Designing a nanobody against a DUF1090 family protein

The target is a DUF1090 family protein from Duganella lactea.

Target sequence: MKKYLMYLFLVASVAPGLAQAQSRREMCMEKCTAEPGMLNTARQQAHDAKLKQLQDQKAAATDPQVKKQLAEQEEAELEKYQTAVEKVCKHICSAFPQ

Starting nanobody, numbered sequentially along the chain: QVQLVESGGGSVQAGGSLRLSCAASGKIRLFATVGWFRQAPGKEREGVAALKILSGATYYADSVKGRFTVSLDNAKNTVYLQMNSLKPEDTALYYCAASYRPSSSTLSPETYDYWGQGTQVTVSA

Folding the sequences together gives this model.
Amino acid sequence: MKKYLMYLFLVASVAPGLAQAQSRREMCMEKCTAEPGMLNTARQQAHDAKLKQLQDQKAAATDPQVKKQLAEQEEAELEKYQTAVEKVCKHICSAFPQ
Amino acid sequence: QVQLVESGGGSVQAGGSLRLSCAASGKIRLFATVGWFRQAPGKEREGVAALKILSGATYYADSVKGRFTVSLDNAKNTVYLQMNSLKPEDTALYYCAASYRPSSSTLSPETYDYWGQGTQVTVSA
């Protein structure tokens, strides 16, 4: 165990900023998820508006029960949106090798 | 509001390792980005590492590449910063930050909406 542990990072590639080269699928996912409005503009606009509405209402609320309900609605909206974007991007990017 | 809490800071000799943890009051996987920042006395806060949640992409400042690794443990609702080969110039207060909005500027503090209070890392020569 000890004799080879120090080799782990030494052979290191030299690409300092770098990142290891991403796979083609990883690059696809990064680009696809970076601008989700290009996938569906109406969904993006509705999501942005709903999220802002919930966040503003939560910041203004003083009743802990109301804050909790708004936080749950915020979480549900975030999950709904993330699931939609992830599903579309995974489908598109499945054409590329890992 | 979302609360982020850092832990794992401490004192270590140069060449040593530390792992910082960032826990969130909400589900951390729902952020678009999570980042680590640091601020040494008399300096501006600077980006150290970032993770884009959906793509899994990671980003690092040049000064830490190859030494630091950011990762997500979804089951523990925690983002980690593994810091290896620490140097005295890594001494700083380390902050976890997060945003629900995607950004191409993942190491820029202004793109993050939520911040922890920080955990101190001190690296002695």

Every structure and outcome here is inferred from computer predictions, and none is measured.

What happens when the binder takes Lys52Asn in CDR2 and Pro102Phe in CDR3? Predicted affinity is higher. Lys52 forms a salt bridge with target Glu30, whereas Asn52 only grazes target Thr33 and Ala34. Pro102 rests on target Ala34 and Pro36, and the larger Phe102 spans Pro36 and Tyr81, ring-shaped partners that plausibly suit an aromatic side chain. The binder also shifts, bringing the backbone of its Leu30 and Phe31 into hydrogen bonds with target Gln82. Neither substitution can be credited alone, and both enter the template, the best design so far, on which each new step is made.

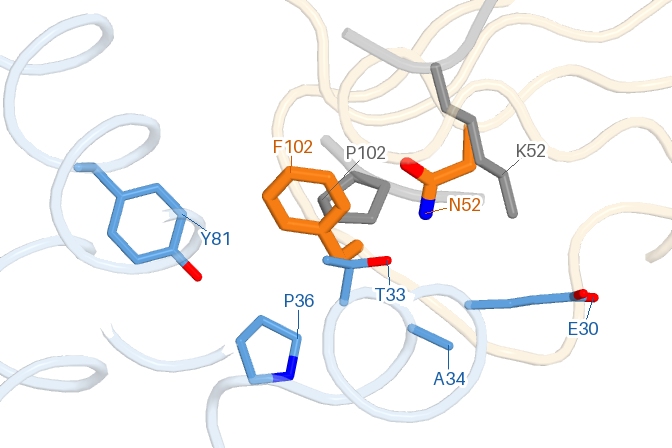
Pro102Phe and Lys52Asn, with old side chains in gray, new ones in orange, and target Glu30, Thr33, Ala34, Pro36 and Tyr81 in blue. Each close-up shows one of several predicted models, with close polar atoms joined by dashes; the text goes by what most predictions agree on, which may be fewer bonds.

How does Ser103Gly in CDR3 fare? It is predicted to be severely damaging. Ser103 shares a backbone-to-backbone hydrogen bond with target Ala34, but the glycine variant cannot be placed reliably on the target. Glycine has the atoms to make the same bond, so its extra flexibility may be the problem.

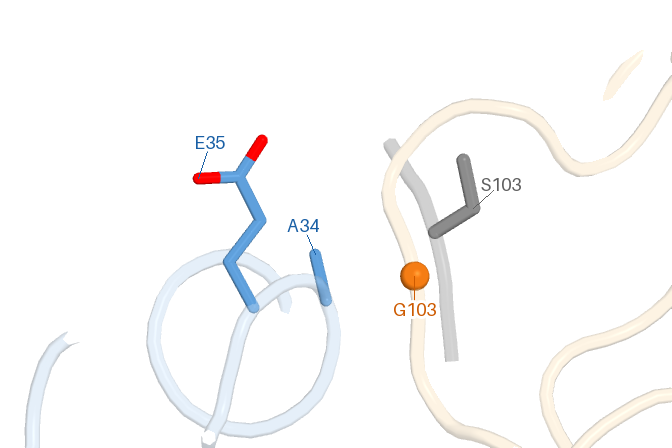
Ser103Gly beside target Ala34 and Glu35.

What about Ser103Val at the same position? Predicted affinity is far lower than the template's. Valine keeps the backbone bond to target Ala34, while the binder's neighboring Ser104 loses its backbone hydrogen bond to target Glu35. A branched, nonpolar side chain may fit this loop poorly, though that small change in contacts need not explain so large a drop. Serine stays.

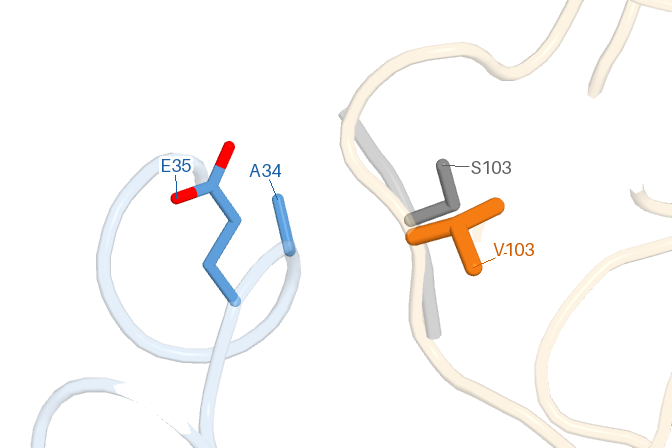
Ser103Val beside target Ala34 and Glu35.

What does Thr33Ala do in the binder's CDR1? This substitution is predicted to be very damaging. Neither residue holds a lasting contact with the target, yet binder Ser103 and Ser104 lose their backbone hydrogen bonds to target Ala34 and Glu35. The effect seems indirect: threonine may support the binding loops from within the nanobody.

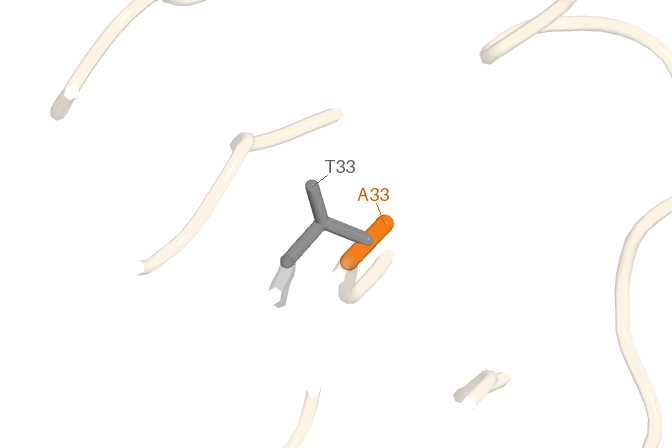
Thr33Ala in the binder, with no target residue near enough to draw.

And if Thr33Ala is paired with Asp113Asn in CDR3? Predicted affinity again falls far below the template's. Neither position engages the target steadily, before or after. Elsewhere, binder Lys27 and Arg29 lose their salt bridges to target Glu75 and Glu79, while binder Ser55 meets target Glu30 and binder Tyr114 gains a hydrogen bond to target Glu74. Thr33Ala is the likelier cause, given its effect alone.

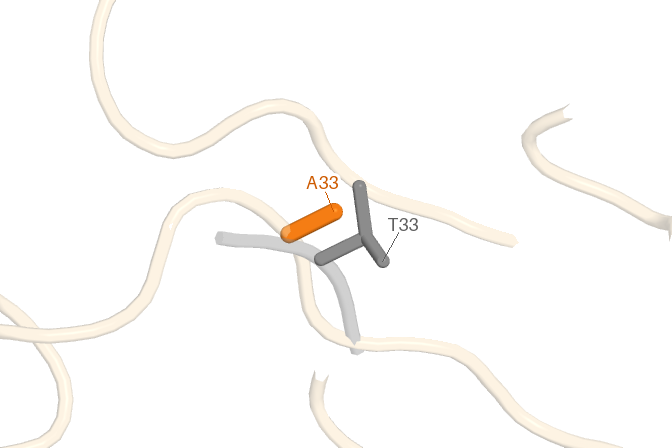
Thr33Ala from the paired substitution, with no target residue within drawing range.

How does CDR3 respond to Thr106Pro? The substitution is predicted to be tolerated, with about the same affinity. Neither threonine nor proline makes a persistent target contact. Binder Ser104 loses its backbone hydrogen bond to target Glu35, which suggests that losing this bond is not enough to explain the earlier drops. With nothing gained, the template keeps Thr106.

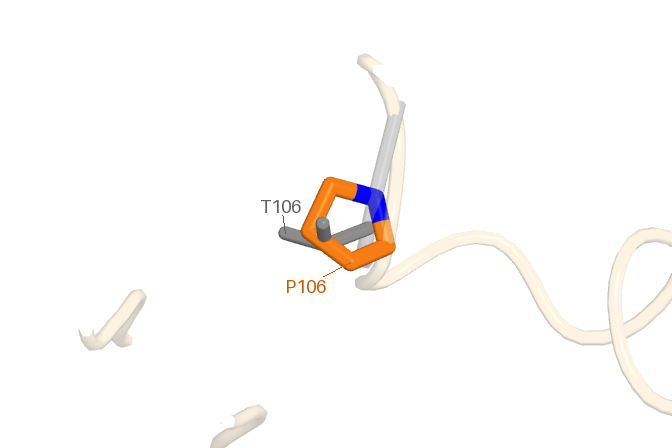
Thr106Pro, with no target residue close enough to show.

What comes of combining Tyr100Met and Ser104Gly in CDR3? Predicted affinity is much lower. Tyr100 lies against target Leu51 and Leu78, and methionine keeps both, adding contact with Glu74 and a backbone hydrogen bond to His47. Ser104 holds target Glu35 through packing and hydrogen bonds, whereas glycine only brushes Ala34 and Glu35. Removing a hydroxyl that suits the glutamate may outweigh the new contacts, but this step cannot separate the two substitutions.

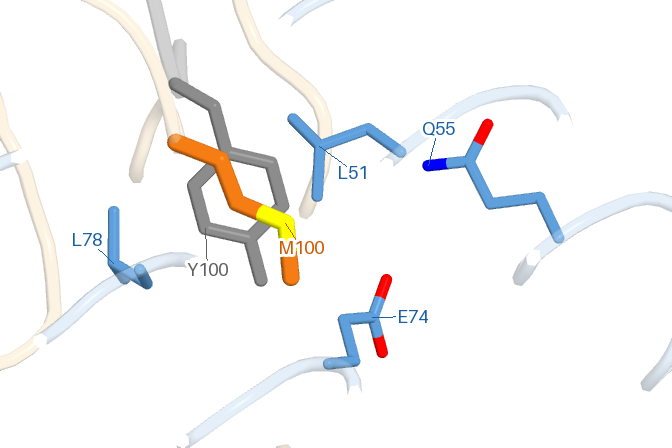
Tyr100Met among target Leu51, Gln55, Glu74 and Leu78.

What is the effect of Phe31Gly in CDR1 with Leu54Tyr in CDR2? Together they are predicted to be highly damaging. In the template, the Phe31 backbone bonds to target Gln82, and Leu54 nestles against target Thr33, Val85 and Glu86. The variant has no dependable binding position from which to read contacts. Glycine could loosen CDR1, tyrosine could be too bulky for the leucine's place, or both.

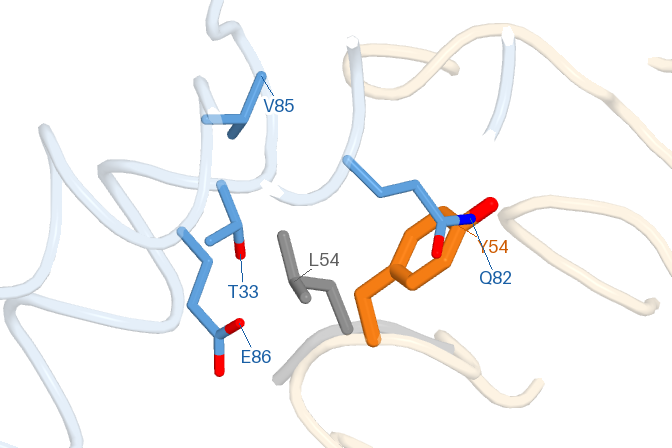
Leu54Tyr laid onto the template's pose, near target Thr33, Gln82, Val85 and Glu86.

How do Phe31Trp and Ser104Pro compare with the template? Their predicted affinity is far lower. Trp31 preserves the backbone hydrogen bond to target Gln82. Pro104 still touches target Glu35 but loses the serine's hydrogen bonds to it, as expected of a residue with neither a hydroxyl nor a backbone NH. That loss is a plausible cause, although the larger ring at position 31 may also contribute.

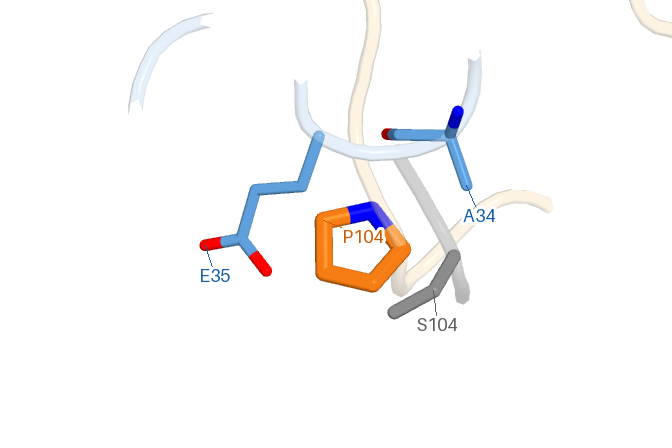
Ser104Pro next to target Ala34 and Glu35.

What does Phe31Tyr do on its own? It is predicted to be strongly damaging, although it adds only a hydroxyl. The backbone bond to target Gln82 survives, and binder Lys27 loses its packing and salt bridge with target Glu75. The contacts at position 31 do not explain the result. Perhaps the phenyl ring helps shape CDR1 in a space that accepts a polar group poorly.

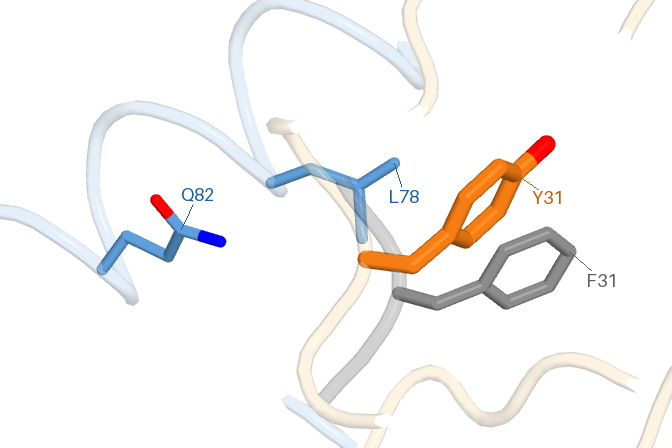
Phe31Tyr near target Leu78 and Gln82.

What if Phe31Leu and Tyr100Thr are made together? Predicted affinity drops steeply. Leu31 retains the backbone bond to target Gln82, while Thr100 stays against target Leu51 and Leu78 and adds a backbone hydrogen bond to His47. These contacts give no reason for the drop. Every variant lacking Phe31 fares badly, which hints at a structural role, though only Phe31Tyr tests the position alone.

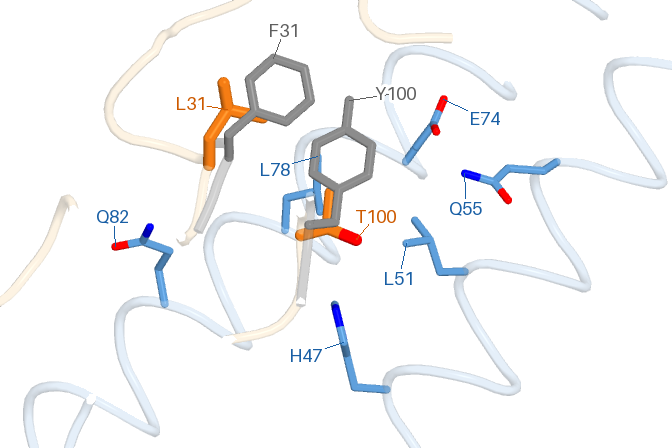
Tyr100Thr and Phe31Leu with target His47, Leu51, Gln55, Glu74, Leu78 and Gln82.

How does Asp113Asn behave by itself? It is predicted to be advantageous, and it joins the template. Asp113 has no stable target contact, and Asn113 only skims target Gln55. Elsewhere in CDR3, Tyr100 gains a backbone hydrogen bond to target His47, and Arg101 settles against target Gln44 and Asp48. Removing a negative charge may help the loop approach a surface rich in acidic residues. Binder Lys27 and Arg29 lose their salt bridges to target Glu75 and Glu79, so these appear dispensable, and the damage in the earlier pairing points to Thr33Ala.

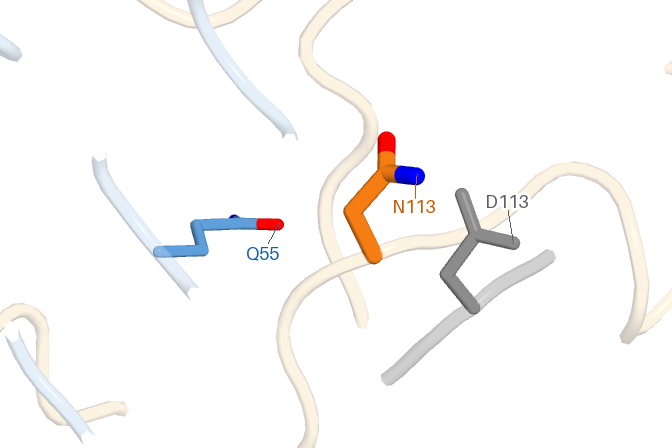
Asp113Asn near target Gln55.

What does Tyr100Leu do to this new template? Predicted affinity is essentially unchanged. Leucine keeps the backbone bond to target His47 and the packing against Leu51, and trades Gln55 for Leu78, a natural partner for a nonpolar side chain. Binder Ser55 and Tyr114 gain hydrogen bonds to target Thr33 and Lys58, respectively. An aromatic ring seems optional here, but without an advantage for leucine, Tyr100 remains.

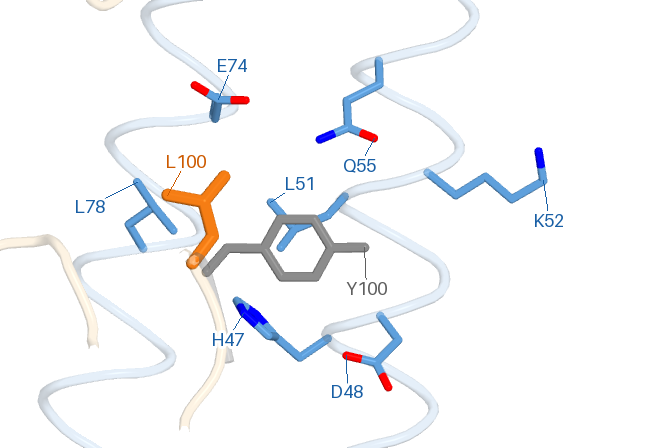
Tyr100Leu among target residues including His47, Leu51, Gln55 and Leu78.

How do Ala32Phe in CDR1 and Arg101Trp in CDR3 turn out? The pair is predicted to be severely damaging. In the template, Ala32 lightly touches target Gln82, and Arg101 lies along target Gln44 and Asp48, forming a salt bridge with the aspartate. No trustworthy arrangement emerges for the variant. Tryptophan cannot supply the charge pairing, and phenylalanine may crowd the space around position 32, so either could be responsible.

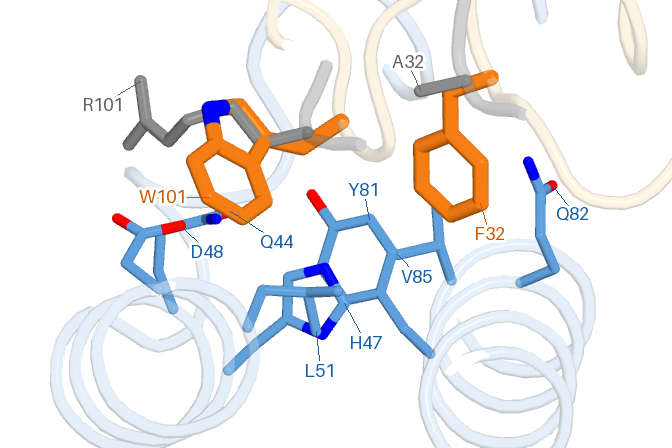
Arg101Trp and Ala32Phe laid onto the template's pose, with target residues including Gln44, Asp48, Tyr81 and Gln82.

What follows from Arg29Lys in CDR1? It is predicted to be tolerated, with no real change, and is not carried forward. Arginine makes only glancing contact with target Gln82 in this template, and lysine does the same. Exchanging one positive side chain for another at the rim of the interface probably disturbs little.

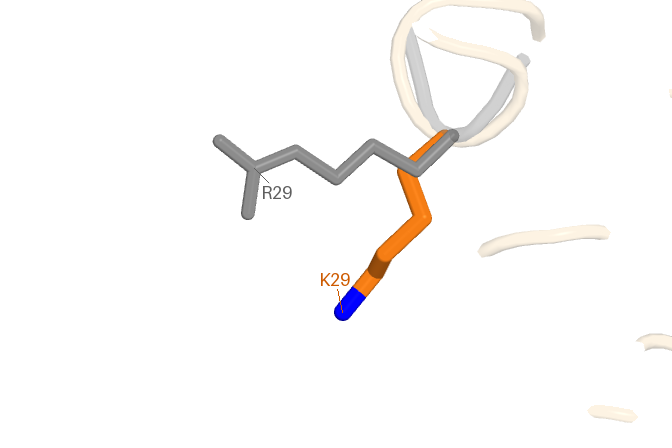
Arg29Lys, with no target residue near enough to draw.

What happens when Tyr100Leu is joined by Tyr114Phe in CDR3? Predicted affinity is far lower. The template's Tyr100 contacts target His47, Leu51 and Gln55, while its Tyr114 hydrogen-bonds to target Gln55 and Glu74 and leans on the latter. The variant's placement is too uncertain to reveal new contacts. Since Tyr100Leu alone is tolerated, the missing hydroxyl at position 114 is the likely cause, though the two substitutions may interact.

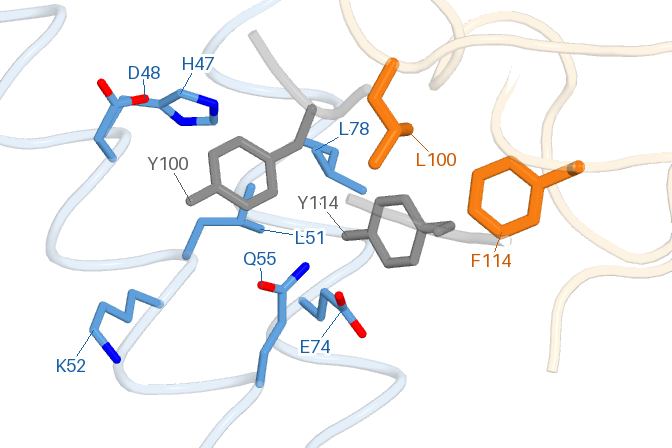
Tyr100Leu and Tyr114Phe with target residues including His47, Leu51, Gln55, Glu74 and Leu78.

The best design overall carries Lys52Asn, Pro102Phe and Asp113Asn. Its predicted affinity is far higher than the starting nanobody's, and its interface is modelled with confidence.

Final sequence: QVQLVESGGGSVQAGGSLRLSCAASGKIRLFATVGWFRQAPGKEREGVAALNILSGATYYADSVKGRFTVSLDNAKNTVYLQMNSLKPEDTALYYCAASYRFSSSTLSPETYNYWGQGTQVTVSA

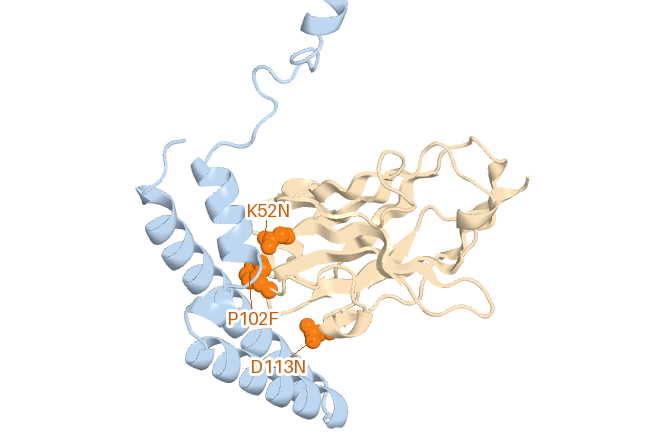
The whole final complex, with the target in pale blue, the binder in pale orange, and side chains that differ from the start as orange spheres.

Against this target, the predictions favor a binder whose CDR3 carries much of the interface. They favor an aromatic Phe102 against target Thr33, Pro36, Tyr81, Gln82 and Val85, together with a polar Asn52 in CDR2, which hydrogen-bonds to target Thr33 in the final design. Small serines at 103 and 104 suit target Ala34 and Glu35, tyrosine or leucine at 100 covers target Leu51, and neutral asparagine is preferred to aspartate at 113. Paired substitutions suggest, less firmly, keeping a positive Arg101 for target Asp48, the Tyr114 hydroxyl for target Gln55 and Glu74, and a nonpolar Leu54 beside target Val85.

In CDR1, the backbone of Leu30 and Phe31 holds target Gln82, and the predictions favor keeping the binder's Phe31 and Thr33, even though target contacts do not show why those side chains matter. Binder positions 29 and 106 accept lysine and proline, respectively. The changes to avoid are glycine or valine at 103 and, on the evidence of pairs, glycine or proline at 104 and bulky rings at 32, 54 and 101.